Reshaping a minibinder against a sigma-70 family sigma factor

The starting design is a 67-residue minibinder whose two helices lie against a sigma-70 family RNA polymerase sigma factor from Spirosomataceae. All structures and binding effects described here come from computation, with no laboratory measurement.

Target sequence: MKPLFQDDTELLNRLKDDDRSAFEVMYRRHWQQLYDFALMKTHDADVAEEIIQDLFVTIWEKRESLHIQNLRSYLFTAVRNRVIDHYKEKIFAEIDNIEPPQAPEYSFFLEELEATMQHSIAKLPIKTQRIFLLNRFEGHTVRQISTELNLPERTVEYHITQALRIMKTLLKEFIAPCLVAFVSSIY

Starting binder: EEDFLKILEKKLEIYRFFAKIFKKLEKKSKNREKVRKEFREFNKFIKFAISILVDLYRREQKKKKKQ

Predicted complex (target, then binder):
């Protein structure tokens, strides 16, 4: 069947009106490209198919709240994020296979790591520090923090990103000495 | 476009190298359970580090798309 729509914008508008034909056109138009990309990255046809299926189910379920300016860009970004989640899950599963985790318990190493991170966070500008703690440890969303602190969401996002960049650097510098200490401590 | 997945794979290869070292130390250790406990704590740290990298990557990609 020939598509009735020439523009992705029209498809998205009709999707908000529960137009199943528009959803089918969107799916048929984009499915193959997205699947080929997911397959290239995951090297697993079943995983690639599941990623695409779950993506389109999510789009239908959240159709009324989606604000999409460029449909193709949105779809590829969403697939990329789901591929990354798949890789993360595989990495975590491999780590757990090598040494299965035990029930959570407080340990000296975690306390030392948390203390080091809190010390480094305290060196941040006070606004950045407050925003990062609200987001990461208290679970507040960017929107919630924006409202609470009367700051633009873009400003809140900037501070979270800056804090994450600092944490990335500290984790890199901390890993090598930590490994040496562990090896020495065990022998 | 830089391939973030390749960056994660490189980190995983480094992890595998150190995991092999920890397992060899466990077999030679007088207190194997102590070595296992230390390794489990190291694994928690690695998972945390990976979570930070993924979160930062996603926020930077989201910012790039809106620009």
């Amino acid at each position: 069947m020939k598509p009735l729509f020439q523009d992705d914008t029209e498809l998205l508008n009709r999707l908000k009106d529960d137009d199943r034909s528009a959803f089918e056109v969107m799916y048929r138009r984009h499915w193959q490209q997205l699947y080929d990309f997911a397959l290239m990255k995951t090297h697993d046809a079943d995983v690639a198919e599941e990623i695409i299926q779950d993506l389109f189910v999510t789009i239908w379920e959240k159709r009324e709240s989606l604000h999409i300016q460029n449909l193709r860009s949105y779809l590829f970004t969403a697939v990329r994020n789901r591929v990354i989640d798949h890789y993360k899950e595989k990495i975590f599963a491999e780590i757990d296979n090598i040494e299965p985790p035990q029930a959570p318990e407080y340990s000296f190493f975690l306390e030392e790591l948390e203390a080091t991170m809190q010390h480094s966070i305290a060196k941040l500008p006070i606004k950045t520090q407050r925003i990062f703690l609200l987001n990461r440890f208290e679970g507040h969303t960017v929107r919630q923090i924006s409202t609470e602190l009367n700051l633009p969401e873009r400003t809140v996002e900037y501070h979270i990103t800056q804090a994450l960049r600092i944490m990335k650097t500290l984790l890199k510098e901390f890993i090598a000495p930590c490994l040496v200490a562990f090896v020495s401590s065990i022998y | 476009e830089e391939d973030f997945l390749k960056i994660l794979e490189k980190k995983l290869e480094i992890y595998r190298f150190f995991a092999k070292i920890f397992k060899k130390l466990e077999k030679k250790s007088k207190n194997r359970e102590k070595v296992r406990k230390e390794f489990r704590e190291f694994n928690k740290f690695i998972k945390f580090a990976i979570s930070i990298l993924v979160d930062l990557y996603r926020r930077e990609q989201k910012k790039k798309k809106k620009q």

The binder's first helix runs along target Ile84, Tyr87, Ile91, Ile95 and Ile98, and reaches target Leu179, Phe182 and Ile186. Its second helix shares part of that surface and also meets a nonpolar patch around target Met117, Leu164, Leu171 and Ile175. Both helices form salt bridges with the target. Each variant is built on the baseline, the best design so far, and compared with it. Substitutions are always in the binder.

1. Glu1 to Asp ranks higher. Neither acidic residue holds a steady contact with the target from this terminal loop. Binder Glu9 gains a contact with target Tyr87, but the contacts offer no clear explanation for the improvement. This variant becomes the baseline.

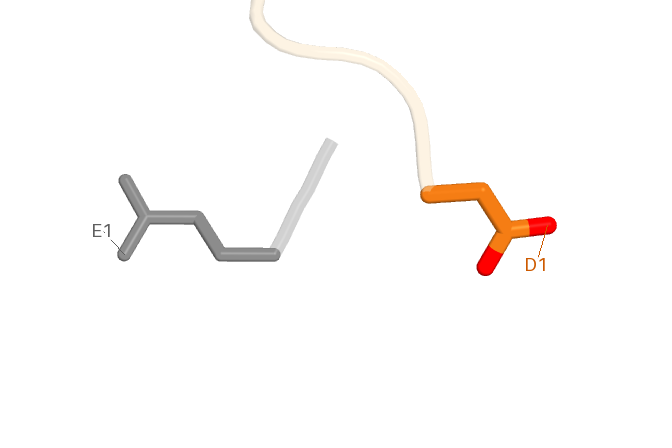
Glu1 to Asp, with the old binder laid onto the new pose and no target residue close enough to draw; close-ups show old side chains in gray, new ones in orange and target residues in blue. These views use one predicted model apiece and draw its polar contacts as dashes; the description keeps to bonds found in a majority of the models.

2. Leu56 to Phe is predicted to be harmful. Both side chains rest against target Leu164, Arg165 and Lys168, so the ring finds no new partner. Elsewhere, binder Phe45 gains target Cys178 while binder Ala19 loses target Ile98. The larger, flat ring may suit this spot less well than leucine, which stays.

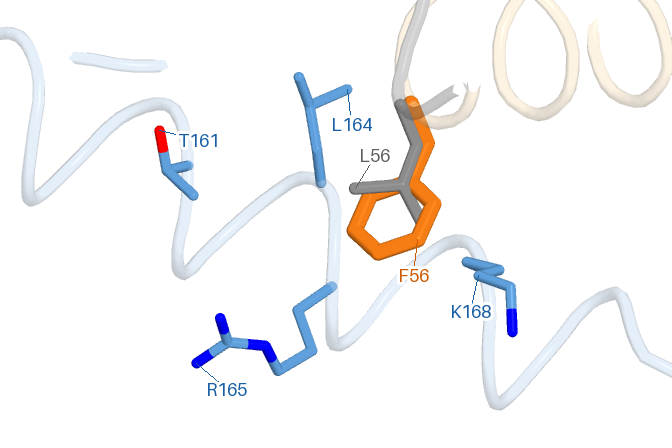
Leu56 to Phe, with target Thr161, Leu164, Arg165 and Lys168.

3. Lys28 to Gln with Ser51 to Ala leaves the ranking about the same. Position 28 only grazes target Tyr187, before and after. Ser51 brushes target Lys88, Phe92 and Arg136, whereas alanine has no steady partner. Such light contacts seem to matter little, and the baseline is unchanged.

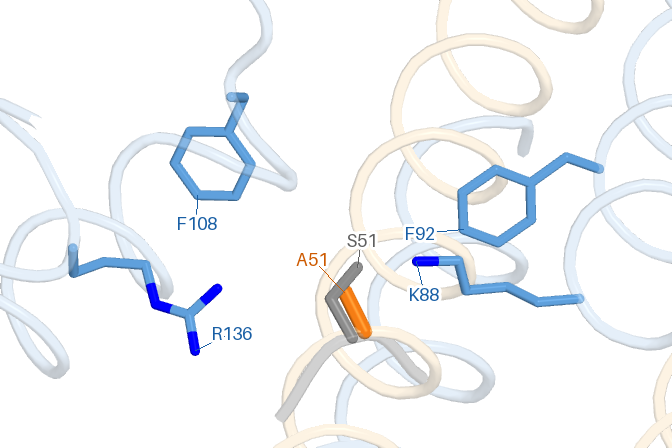
Ser51 to Ala, with target Lys88, Phe92, Phe108 and Arg136.

4. Arg16 to Glu is strongly disfavored by the calculation. Arginine forms a salt bridge with target Glu94. Glutamate still touches that residue but sets one negative charge beside another. Turning attraction into repulsion probably explains the drop, and Arg16 is kept.

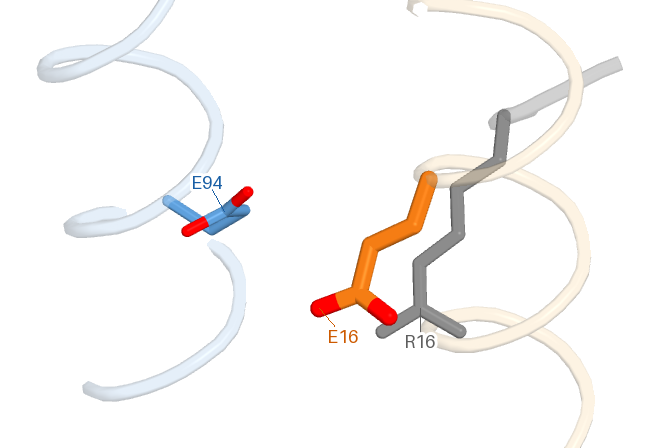
Arg16 to Glu, with target Glu94.

5. Arg16 to Gln ranks lower. The neutral amide makes only glancing contact with target Glu94, and a new salt bridge from binder Asp1 to target Arg80 does not make up the difference. The order of arginine, then glutamine, then glutamate suggests that positive charge is useful here, beyond merely avoiding repulsion. Arg16 remains.

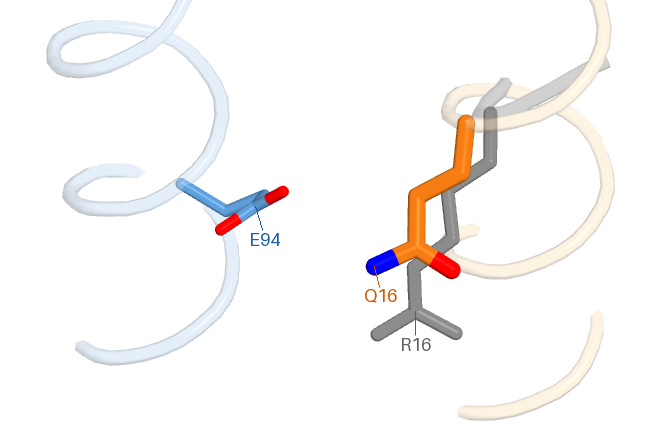
Arg16 to Gln, with target Glu94.

6. Phe18 to Tyr, Glu38 to Met and Asn43 to Trp are together expected to hurt a great deal. Positions 18 and 38 keep their respective partners, target Leu179 and Phe182. Trp43 touches target Ile98 as well as Ile95, but binder Tyr15 loses target Ile95, and binder Lys23 loses its salt bridge to target Glu99. The bulky indole may crowd its neighbors, although no single substitution can be blamed. None is kept.

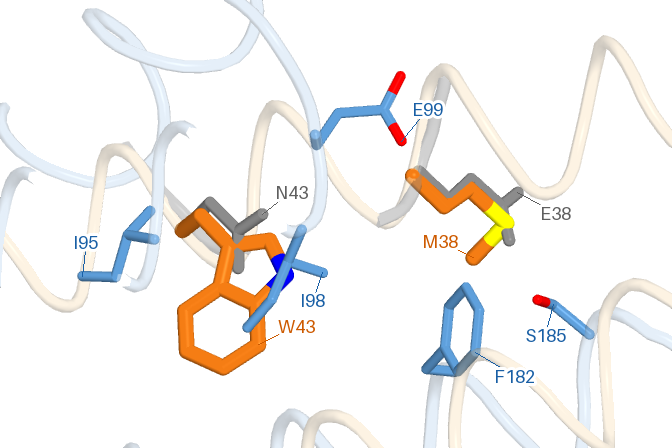
Asn43 to Trp and Glu38 to Met, with target Ile95, Ile98, Glu99, Phe182 and Ser185.

7. Asp55 to Tyr is expected to reduce affinity. Aspartate pairs with target Arg136 and touches target Leu164, while tyrosine lies against target Gln118 and Ile121 instead. The pose shifts, and binder Leu12, Phe18 and Phe22 each lose a contact. The short, charged side chain appears to help position the binder, and it is retained.

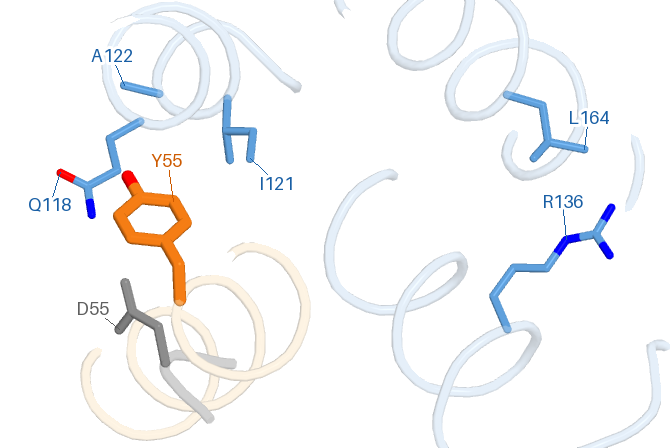
Asp55 to Tyr, with target Gln118, Ile121, Arg136 and Leu164.

8. Asn43 to Gln with Ile52 to Val ranks far lower. In the baseline, Asn43 touches target Ile95, and Ile52 nestles among target Phe132, Leu164, Lys168 and Leu171. The variant cannot be placed reliably, so its contacts are unknown. Valine might underfill that site, or glutamine might be too long for its own, but the two effects cannot be separated. Both are dropped.

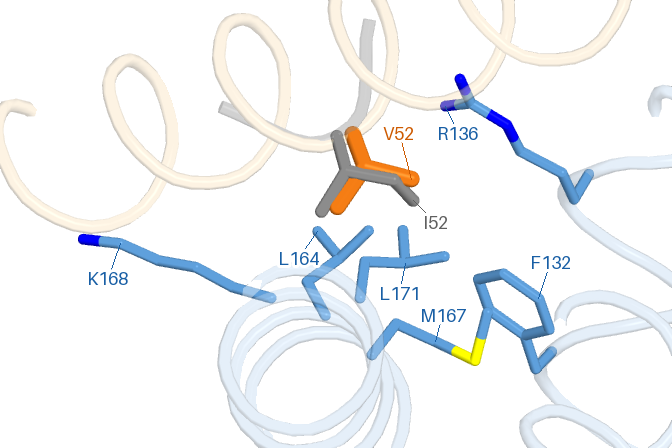
Ile52 to Val, with target Phe132, Leu164, Lys168 and Leu171.

9. Ile52 to Phe is disfavored by the calculation. The ring keeps target Phe132, Leu164 and Leu171, loses target Lys168, and reaches target Met117, Arg136 and Met167. Touching more of the target evidently does not ensure a better fit. The site may prefer isoleucine's size and branched shape, and Ile52 stays.

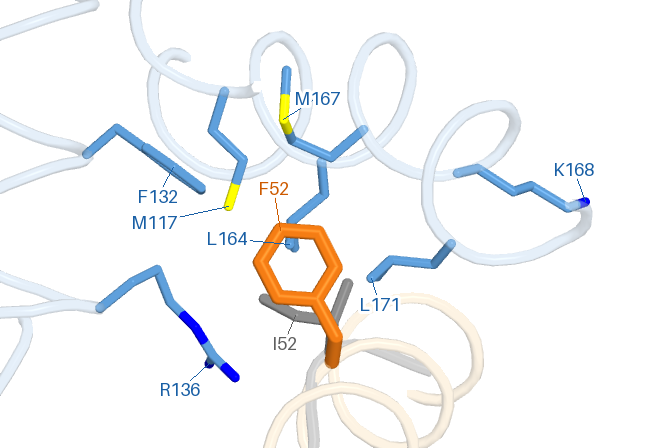
Ile52 to Phe, with target Met117, Phe132, Arg136, Leu164, Met167 and Leu171.

10. Phe48 to Leu is expected to hurt. Phenylalanine spans target Met117, Arg136, Phe137, Met167 and Leu171, of which leucine retains only Leu171. This largely nonpolar pocket seems to need the reach and breadth of the ring, so Phe48 is kept.

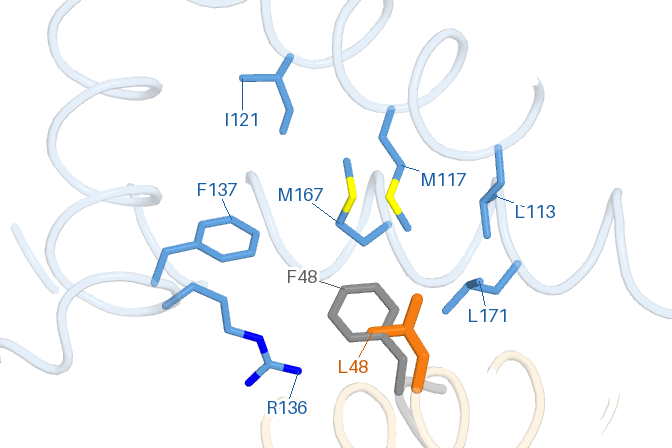
Phe48 to Leu, with target Met117, Arg136, Phe137, Met167 and Leu171.

11. Arg59 to Glu is predicted to be very harmful. Arginine makes a hydrogen bond to target Asn135, forms a salt bridge with target Glu157 and leans on target Ile160. With glutamate, the calculation settles on no trustworthy arrangement of the complex. Losing those interactions and bringing an acid toward Glu157 is a plausible cause. The baseline keeps Arg59.

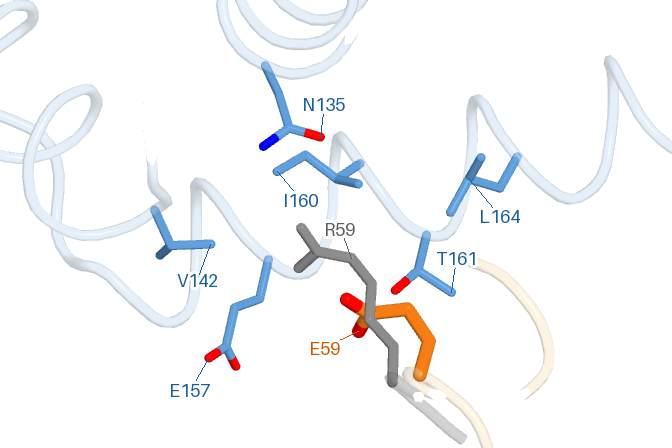
Arg59 to Glu, with target Asn135, Glu157 and Ile160.

12. Leu25 to Ala with Arg58 to Lys is favored by the calculation. Alanine keeps target Ile186 but gives up leucine's contacts with target Phe182 and Tyr187. Lysine preserves the salt bridge to target Asp85 and still touches target Asn81, though without arginine's hydrogen bond to its backbone. Elsewhere, binder Val54 gains target Lys88, and binder Lys65 loses a hydrogen bond to target Thr77. These changes do not readily explain the gain, and neither substitution can be credited alone. Both enter the baseline.

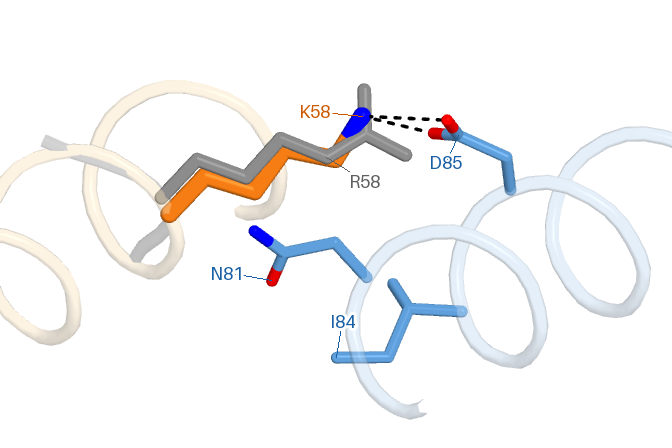
Arg58 to Lys, with target Asn81, Ile84 and Asp85.

13. Leu5 to Trp, Lys23 to His and Glu38 to Val together rank much lower. Trp5 keeps target Ile84 and Tyr87 but trades target Lys41 for Val83. His23 only skims target Ile98, losing lysine's hydrogen bond to that residue's backbone and its salt bridge with target Glu99. Val38 still meets target Phe182 but cannot make glutamate's hydrogen bond to target Ser185. The lost polar interactions may account for the decline, though the tryptophan could contribute too. All are discarded.

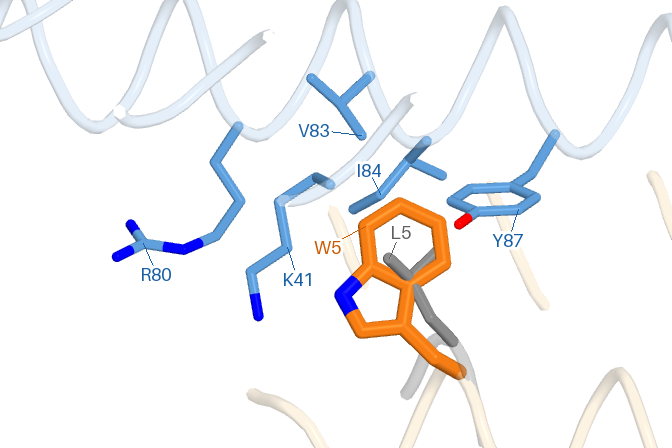
Leu5 to Trp, with target Lys41, Val83, Ile84 and Tyr87.

14. Asn43 to Ser with Lys47 to Arg is expected to reduce affinity sharply. In the baseline, both positions touch target Ile95, and Lys47 also lies along target Phe92 and pairs with target Asp96. The variant yields no dependable pose, even though it conserves the positive charge. Side-chain shape may matter at either position, and neither substitution is carried forward.

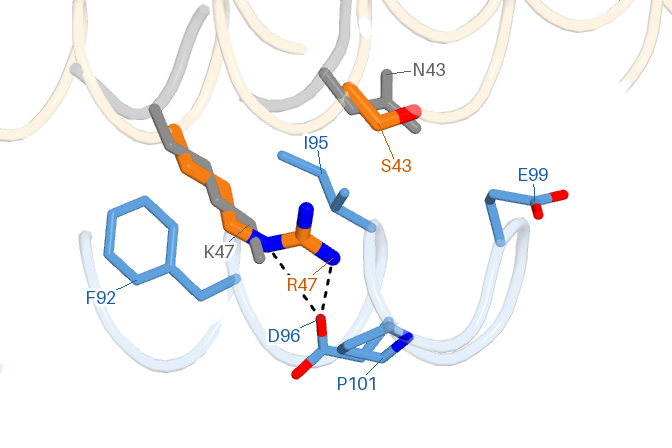
Lys47 to Arg and Asn43 to Ser, with target Phe92, Ile95 and Asp96.

15. Phe18 to Val with Lys65 to Asn is predicted to be harmless, but no real improvement. Valine keeps the contact with target Leu179. Asparagine removes a positive charge near target Arg80 and makes a hydrogen bond to target Thr77. That looks useful, but it may count for little or be offset by the smaller side chain at 18. The baseline stands.

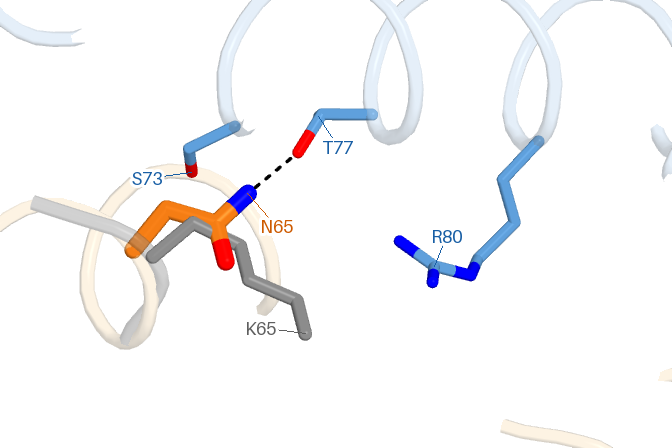
Lys65 to Asn, with target Ser73, Thr77 and Arg80.

16. Phe45 to Leu, Ala49 to Tyr and Lys65 to Asn are jointly expected to enhance affinity. Leu45 keeps target Phe174 and Ile175 while releasing target Met117 and Leu171. One helical turn along, Tyr49 covers target Leu171, Lys172 and Ile175, where alanine had only brushed Leu171. Asn65 again replaces a like-charge encounter with a hydrogen bond to target Thr77. Moving the aromatic ring from 45 to 49 may cover the nonpolar patch better, but the gain belongs to the set. All three join the baseline.

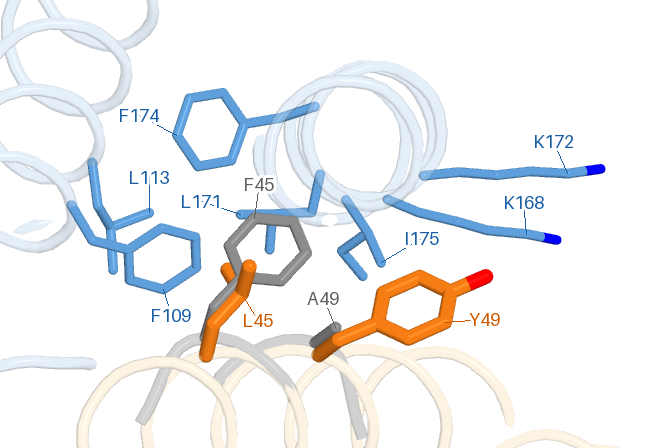
Phe45 to Leu and Ala49 to Tyr, with target Leu171, Lys172, Phe174 and Ile175.

17. Asn43 to Ser with Leu45 to Phe ranks lower. Serine has only faint contact with target Ile95, which asparagine touched more fully, and with target Glu99. The restored Phe45 regains target Leu171, but binder Ala19 and Lys23 lose their packing with target Ile98, and the salt bridge from Lys23 to target Glu99 disappears. The stretch around Ile98 seems to loosen, although either substitution could be responsible. Neither is adopted.

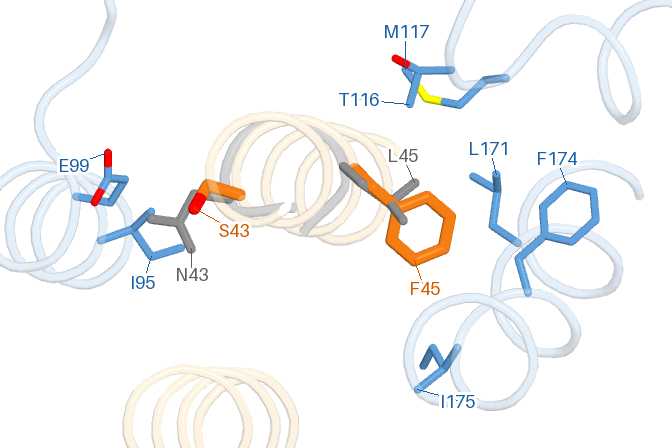
Leu45 to Phe and Asn43 to Ser, with target Ile95, Glu99, Leu171, Phe174 and Ile175.

The best design overall is variant 16, which carries Glu1 to Asp, Leu25 to Ala, Phe45 to Leu, Ala49 to Tyr, Arg58 to Lys and Lys65 to Asn. It ranks far higher than the start, and its interface is predicted with confidence.

Final binder: DEDFLKILEKKLEIYRFFAKIFKKAEKKSKNREKVRKEFREFNKLIKFYISILVDLYKREQKKKNKQ

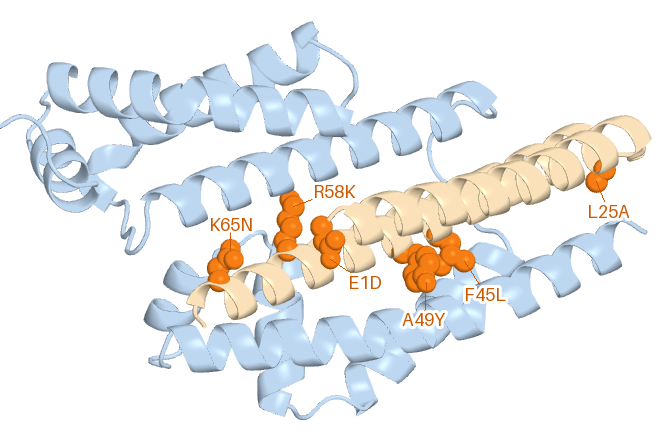
The final complex, with the target in pale blue, the binder in pale orange and the side chains that differ from the start as orange spheres.

Against this target, the predictions favor a well-fitted nonpolar face on the binder's second helix. Phe48 supplies a ring for the pocket at target Met117, Phe137 and Met167, while the aliphatic Ile52 and Leu56 sit against target Leu164. Shrinking 48 to leucine is disfavored, as is enlarging 52 or 56 to phenylalanine. Leu45 and Tyr49 are favored near target Ile175, though only as part of a combination that includes Asn65.

Around that face, the predictions favor complementary charges: binder Arg16 for target Glu94, binder Asp55 for target Arg136 and binder Arg59 for target Glu157. Acids at 16 or 59 are especially disfavored. The best design also pairs binder Lys23, Lys47 and Lys58 with target Glu99, Asp96 and Asp85, respectively, but the evidence there comes from combined substitutions. The same caution applies to Asn43, beside target Ile95: every variant that replaces it ranks lower, so the predictions favor leaving it in place.